# Side-chain swaps in a minibinder against a DUF1579 protein

The target, a DUF1579 domain-containing protein from Armatimonadota: MRNSILSVLLVFSAALSVAQEDPSLMMPPPPELNQLWFLLGDFEGPIKMSMNPGAPPLETQAKVKAVKTLGGMWLELFHSFDMEGTEMTGRMLLTYEPSKKKYVSYWFDSAAPGAMTMTGSVKGQTLIMISDPVEMPGMSGKVTFRATWSMKSATDVKFVLEMKTAGKWGVFIESVYSRK

The starting minibinder, 75 residues long: MKMSFGELVGAFEFLEEKPAEERIEELLEFSKYFGSEILKEAAEILKEALENGDDFEEVFEEILDELYEASKEEQ

Structure prediction before any mutation:
Amino acid sequence: MRNSILSVLLVFSAALSVAQEDPSLMMPPPPELNQLWFLLGDFEGPIKMSMNPGAPPLETQAKVKAVKTLGGMWLELFHSFDMEGTEMTGRMLLTYEPSKKKYVSYWFDSAAPGAMTMTGSVKGQTLIMISDPVEMPGMSGKVTFRATWSMKSATDVKFVLEMKTAGKWGVFIESVYSRK
Amino acid sequence: MKMSFGELVGAFEFLEEKPAEERIEELLEFSKYFGSEILKEAAEILKEALENGDDFEEVFEEILDELYEASKEEQ
Repeated sequence: MRNSILSVLLVFSAALSVAQEDPSLMMPPPPELNQLWFLLGDFEGPIKMSMNPGAPPLETQAKVKAVKTLGGMWLELFHSFDMEGTEMTGRMLLTYEPSKKKYVSYWFDSAAPGAMTMTGSVKGQTLIMISDPVEMPGMSGKVTFRATWSMKSATDVKFVLEMKTAGKWGVFIESVYSRK
Repeated sequence: MKMSFGELVGAFEFLEEKPAEERIEELLEFSKYFGSEILKEAAEILKEALENGDDFEEVFEEILDELYEASKEEQ
């Protein structure tokens, strides 16, 4: 008796899913993208950016919107924050590459041309991405970033961006984004 | 935004180790954020199971298993 109600509910929803046809030349989105569900939606929250050692972090408010795009093959994240009257923006395209068994992302922002490439993995509701080495203005040598998104509740996703210099990871940006 | 069955599985898996009342509360929150009738109805079924003294864990796992089976048919 208990199972008949649940089965009827799920059968109705599954019928909608089964109606989609998959052309012989198109791949379905990798099912591993389903593990990123917790990133989807509209968020806002405070960010702290530790730009200079020994100086107080810069604190401001940020917004993040994440949607499925390109036929559901990718997630796209739209970031923005205000820095002393200037809107800073960034975008990230994120997917899973089955042949590499890794999540991959490409980051673009309003501060400079070019893309930052990251690869990573998911464990539970935590995504960890590590960048290729990049040159940063005002820094000698290349640096590597590590981005971590962790689901804390239905409302909150914690974000930490770390920068590795001289073999050591240090927090560069941190935030708790709350769903709107 | 409509959650896929694979995404619904992810939401249930996030909650597996939480206390029963917290699972119900979080499912209702997810249903609001994603506009999911499935999550809302699942939360109500689990709330009734808890109030009636049914085996909450068994009901939760049955829903998760059905979502998982449905997710296989999506692909």

In the starting model, binder helices 1 and 2 lay against target Asn34, Trp37 and Lys68 and a neighbouring patch that included target Met151, Ala154 and Arg179. The binder also touched the target's N-terminal helix. Every structure and outcome here was computed, and none was measured.

Each design was compared with the baseline, the best design up to that point. Residues belong to the binder unless identified as the target's.

## p.Tyr33Phe and p.Ile38Val

Tyr33 in helix 2 rested on target Arg179, while Ile38 in helix 3 grazed target Ser13. Swapping both left the ranking about level, and the start remained the baseline. Phe33 met target Ala154, Arg179 and Lys180, and Val38 brushed target Val8 and Leu9. The swaps may have been neutral or may have offset each other.

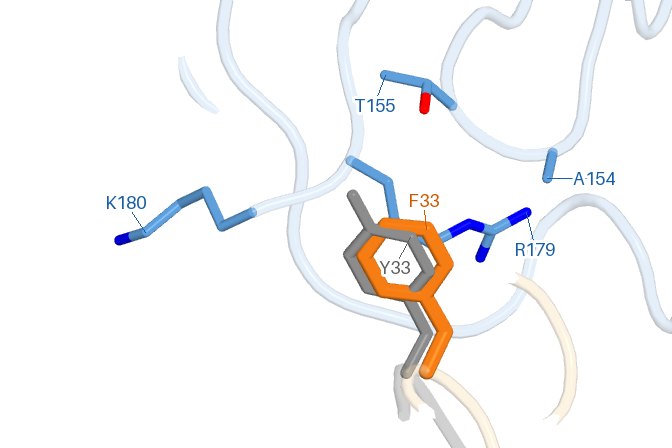
p.Tyr33Phe, with the old side chain gray, the new one orange, and target Ala154, Thr155, Arg179 and Lys180 blue. Here and below, any dashes link polar atoms that lie close in one sampled model; the description keeps to bonds found in a majority of the models.

## p.Glu74Asp

Glu74 in helix 4 had no lasting contact with the target. Shortening it made no real difference in silico, and the swap was dropped. Asp74 kept the charge and only skimmed target Leu16, while Glu41 gained contact with target Phe12.

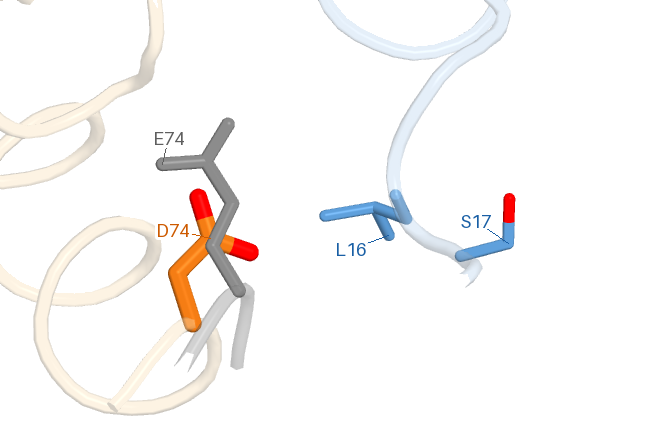
p.Glu74Asp near target Leu16 and Ser17.

## p.Met1Gln and p.Ser4Thr

In the binder's opening loop, Met1 leaned on target Leu40 and Ser4 hydrogen-bonded to target Asn34. The design with both swaps outperformed the baseline in silico and replaced it. The binder shifted, leaving Gln1 just touching target Lys68, while Thr4 kept the hydrogen bond. Threonine's branch may steady the start of helix 1, but neither swap was tested alone.

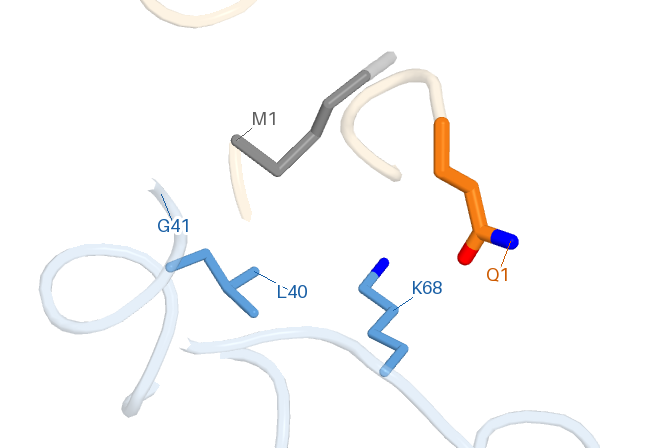
p.Met1Gln with target Leu40, Gly41 and Lys68.

## p.Glu73Met

Glu73 in helix 4 made no consistent target contact. With methionine there, the design ranked about the same and was not kept. Met73 found no partner either, although the binder moved and Ile45 lost contact with target Ile5.

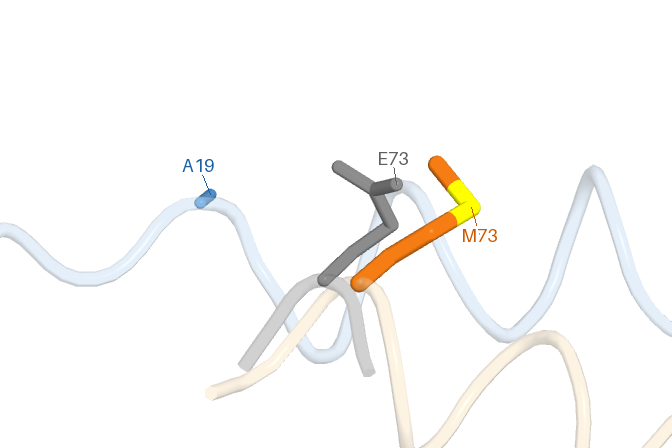
p.Glu73Met with target Ala19.

## p.Phe14Met

Phe14 in helix 1 sat against target Gln125, Met151 and Ser153. The methionine design was predicted to bind far worse and was discarded. It could not be placed reliably on the target, suggesting that a flexible chain is a poor substitute for a broad, rigid ring here.

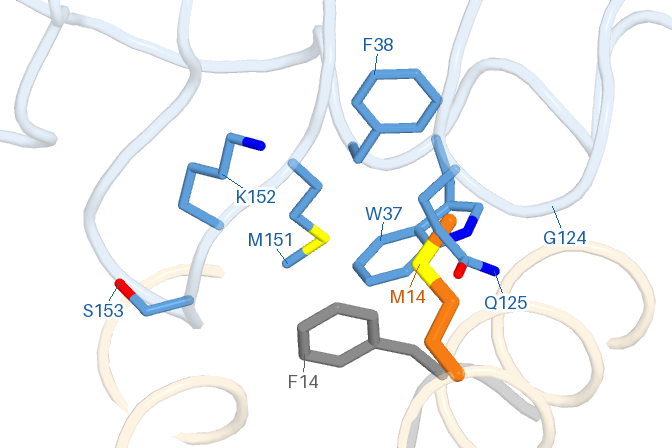
p.Phe14Met laid onto the earlier design's pose, with target residues including Trp37, Gln125, Met151 and Ser153.

## p.Tyr33Val and p.Asp54Ile

In the baseline, Tyr33 lay on target Arg179 and hydrogen-bonded to target Thr155, whereas loop residue Asp54 had no regular partner. The pair brought a large predicted loss and was rejected.

In a shifted pose, Val33 still reached target Arg179 but could not make the hydrogen bond, and Ile54 took over from Ile45 against target Ile5. Losing the ring may have hurt, as may putting a hydrophobic residue in the loop.

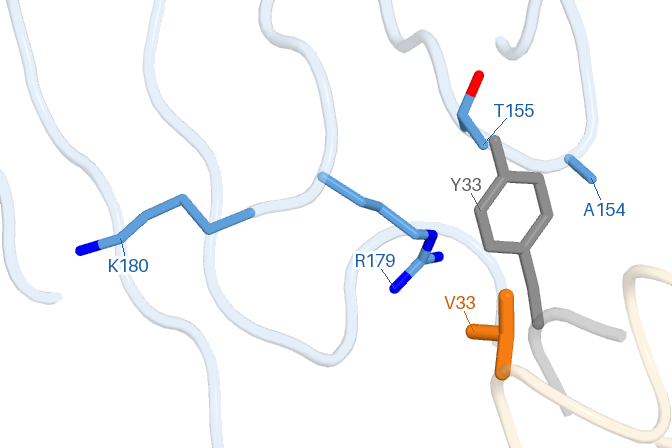
p.Tyr33Val beside target Ala154, Thr155, Arg179 and Lys180.

## p.Ala11Met

Ala11 in helix 1 pressed against target Trp37. Enlarging it left the prediction essentially unchanged, so the baseline stood. Met11 kept that contact, and Phe14 gained one with the same tryptophan as Phe34 lost its own. The extra bulk seemed to rearrange the packing without improving it.

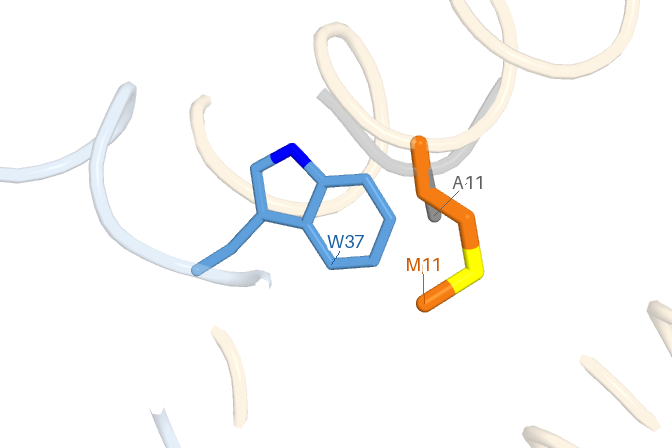
p.Ala11Met against target Trp37.

## p.Met3Phe and p.Ala11Gly

Loop residue Met3 grazed target Trp37, which Ala11 contacted more firmly. This design ranked far lower and was set aside. No dependable binding pose emerged. Glycine removes a packing methyl group and tends to weaken helices, and phenylalanine may fit the loop poorly, so either could have been responsible.

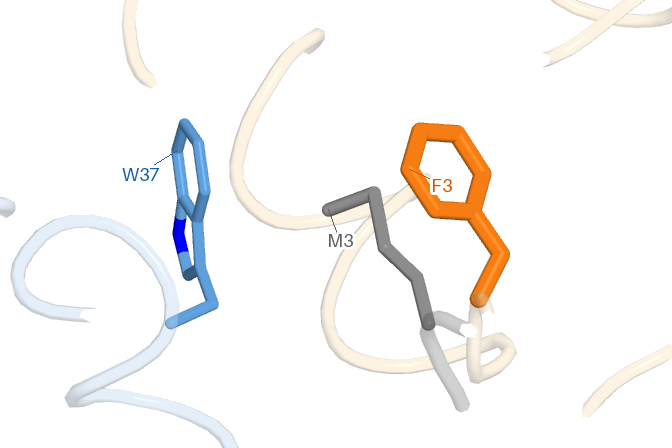
p.Met3Phe next to target Trp37.

## p.Phe5Asn and p.Asp54Ile

Phe5 in helix 1 rested on target Leu16, and Asp54 had no stable target contact. The double swap was inferior by the score and was not retained.

Asn5 scarcely reached that leucine, Ile54 met target Ile5, and Tyr33 lost its hydrogen bond to target Thr155. New contacts with target Phe12 did not compensate. A small polar group plausibly suits a leucine neighbour poorly, although p.Asp54Ile could share the blame.

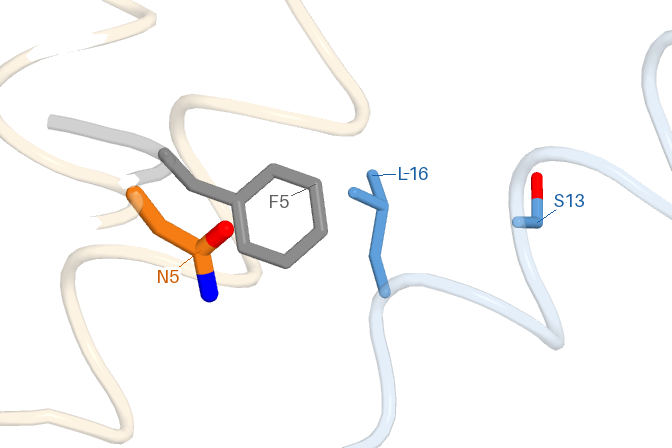
p.Phe5Asn near target Ser13 and Leu16.

## p.Phe5Ile and p.Glu58Tyr

Phe5, the partner of target Leu16, was next swapped together with Glu58, a helix 4 residue outside the interface. The design underperformed in silico, leaving the baseline in place. Neither new side chain held a target contact. Both replacements of Phe5 hinted that its reach mattered, though each came with a second swap.

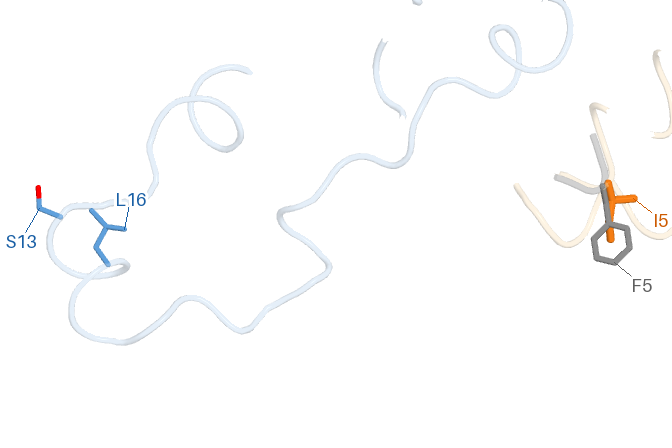
p.Phe5Ile with target Ser13 and Leu16.

## p.Glu7Trp and p.Ile38Trp

Glu7 in helix 1 lay against target Asn34 and Trp37 and formed a salt bridge with target Lys68, while Ile38 brushed target Phe12. With two tryptophans, predicted binding fell sharply and the design was dropped. Its position on the target became uncertain. Removing the charge and adding so much bulk were both plausible causes.

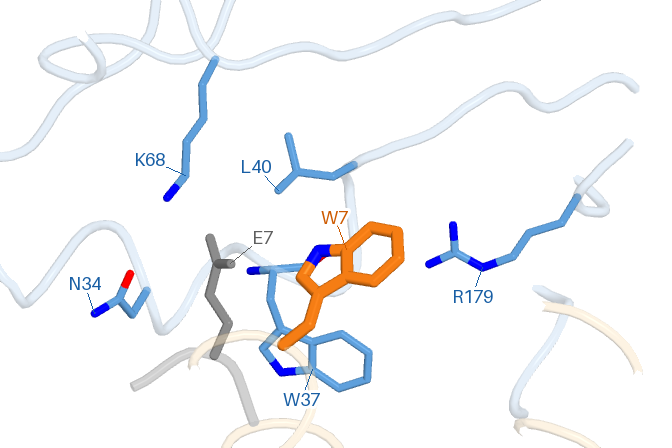
p.Glu7Trp among target Asn34, Trp37, Leu40, Lys68 and Arg179.

## p.Tyr33Gln

Tyr33, which engaged target Thr155 and Arg179, was now swapped alone. Glutamine ranked lower and was not adopted. It still touched the arginine but lost the hydrogen bond, while Glu29 settled against target Ala154 and Thr155. A flat ring probably offers arginine a better packing surface than a flexible amide does.

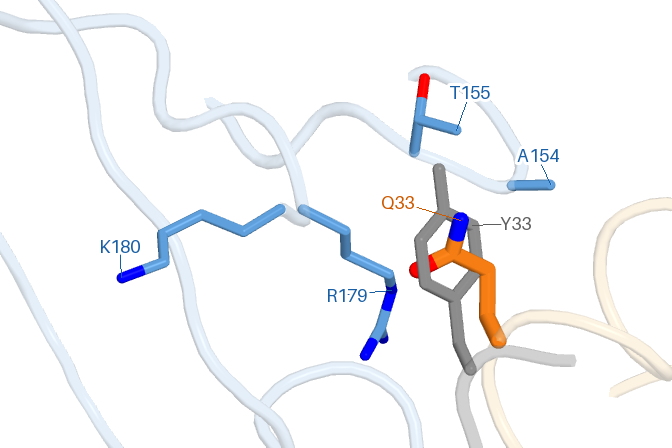
p.Tyr33Gln beside target Ala154, Thr155, Arg179 and Lys180.

## p.Glu29Asn

Glu29 in helix 2 made only glancing contact with target Ala154. The swap was roughly neutral by the score, and the baseline held. Asn29 had no lasting partner, suggesting that this position contributed little. Elsewhere, Lys2 gained a backbone hydrogen bond to target Lys68, and Phe14 reached target Trp37.

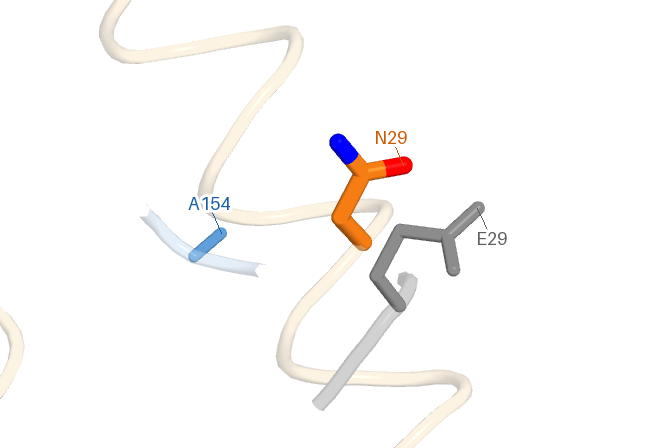
p.Glu29Asn near target Ala154.

## p.Met3Gly

Met3 touched target Trp37 only lightly. Removing its side chain gave a design far inferior by the score, which was discarded. No trustworthy pose was found. So faint a contact does not explain the loss, though glycine may have made the opening loop too flexible.

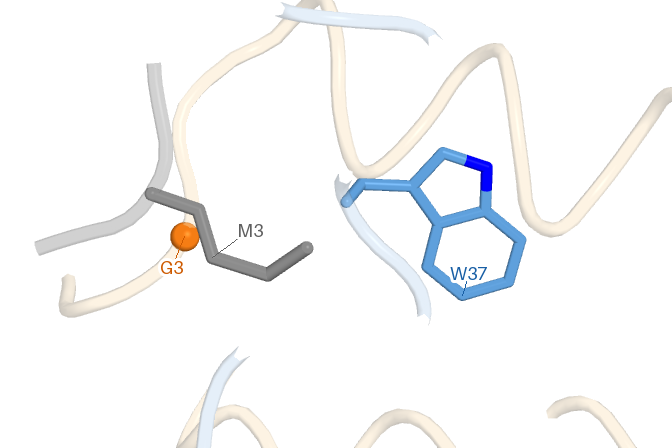
p.Met3Gly next to target Trp37.

## p.Glu22Gln and p.Tyr33Phe

Glu22 in helix 2 had no persistent target contact, and Tyr33 hydrogen-bonded to target Thr155 while resting on target Arg179. The pair was predicted to bind better and became the baseline.

Phe33 lay against both residues without needing a hydroxyl, and Gln22 stayed out of contact. Gln1 reached target Val67, and the Lys2 and Phe14 contacts seen with p.Glu29Asn reappeared. Because p.Tyr33Phe had brought no gain alongside p.Ile38Val, it cannot simply take the credit. Removing the charge at position 22 may have helped indirectly.

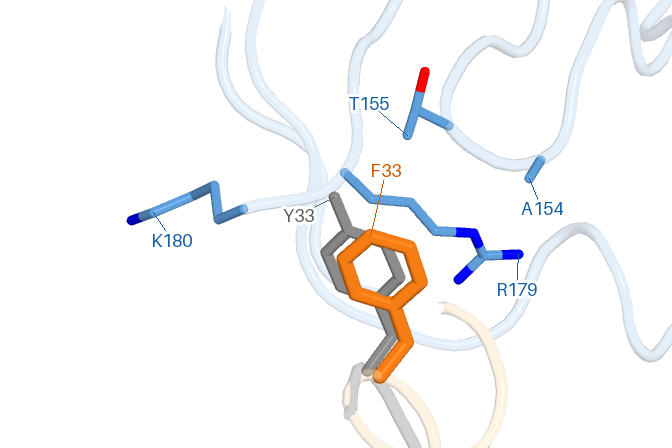
p.Tyr33Phe with target Ala154, Thr155, Arg179 and Lys180.

## p.Phe30Leu

Phe30 in helix 2 nestled among target Trp37, Met151 and Ala154. Leucine produced a predicted gain and was carried forward.

Leu30 kept the tryptophan and alanine contacts as the binder shifted. Gly10 gained a backbone hydrogen bond to target Gln125, Phe14 reached target Lys152, and Glu26 met target Ser153. In exchange, Lys2, Phe14 and Phe33 let go of target Lys68, Trp37 and Thr155, respectively. The smaller hydrophobic side chain may have let the binder settle closer to the target's loops.

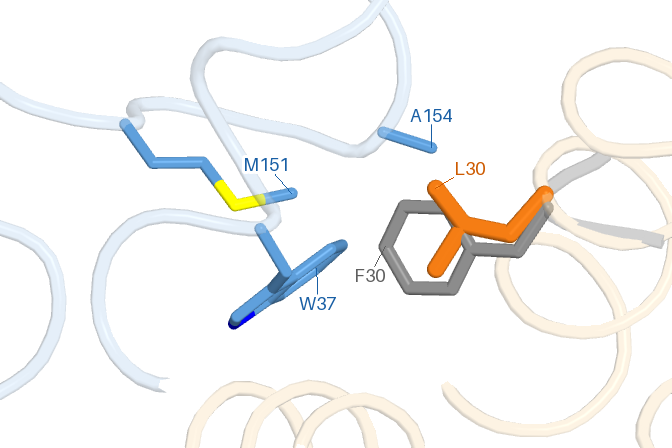
p.Phe30Leu among target Trp37, Met151 and Ala154.

## p.Glu7Asp and p.Glu29Asp

Glu7 still engaged target Asn34, Trp37 and Lys68, and Glu29 now rested on target Ala154. With both shortened, the design heavily underperformed in silico and was rejected.

Asp7 kept the salt bridge but lost target Asn34, Asp29 hardly reached its alanine partner, and Phe14 lost target Lys152. Charge alone was apparently not enough. Aspartate's shorter reach or weaker helix preference could have mattered at either position.

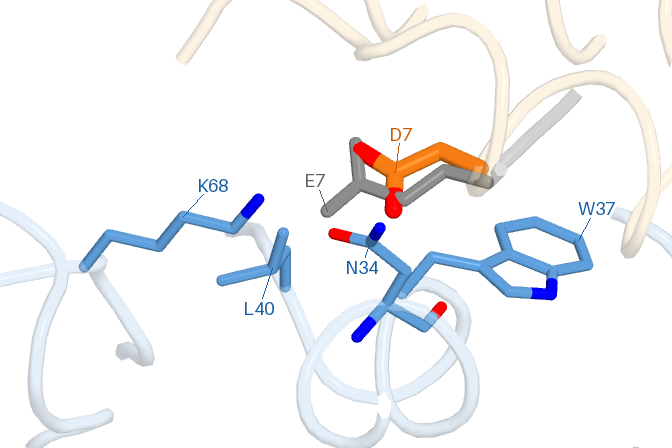
p.Glu7Asp with target Asn34, Trp37, Leu40 and Lys68.

## p.Phe14Tyr and p.Gln75Glu

Phe14 contacted target Gln125, Met151, Lys152 and Ser153, and the terminal Gln75 leaned on target Pro31. The design ranked about level with the baseline, which was retained. Tyr14 traded target Lys152 for target Trp37, Glu75 stayed on the proline, and Gly10 lost its hydrogen bond. Tyrosine was likely tolerated where methionine was not because it preserved the ring.

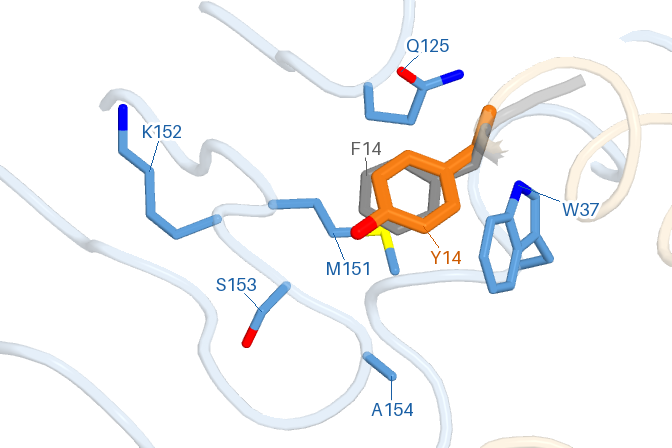
p.Phe14Tyr with target residues including Trp37, Gln125, Met151, Lys152 and Ser153.

## The final design

The best design combined p.Met1Gln, p.Ser4Thr, p.Glu22Gln, p.Phe30Leu and p.Tyr33Phe. It ranked far higher than the start, and its interface was predicted with confidence.

Its sequence: QKMTFGELVGAFEFLEEKPAEQRIEELLELSKFFGSEILKEAAEILKEALENGDDFEEVFEEILDELYEASKEEQ

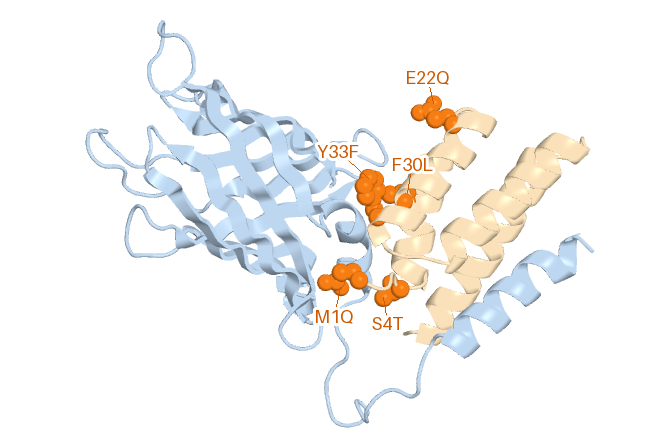
The final complex, with the target pale blue, the binder pale orange and side chains that differ from the start as orange spheres.

## What this target wants from a binder

The predictions favored hydrophobic cover for target Trp37, supplied by Met3, Ala11, Leu30 and Phe34. Leucine was preferred to phenylalanine at position 30, the only gain traced to a single swap. They also favored aromatic rings at position 14, against target Gln125 and Met151, and at position 33, against target Arg179. Less certain evidence supported keeping Phe5 against the target's N-terminal helix.

On the polar side, the favored designs kept a hydroxyl at position 4 for target Asn34, and a glutamate at position 7 that reached both target Asn34 and Lys68.

The predictions disfavored losing those rings or placing glycine at position 3. Designs that replaced Glu7 or introduced Gly11 or Ile54 also ranked lower, although always with a second swap. Single swaps at the fringe of the interface, at positions 29, 73 and 74, changed little.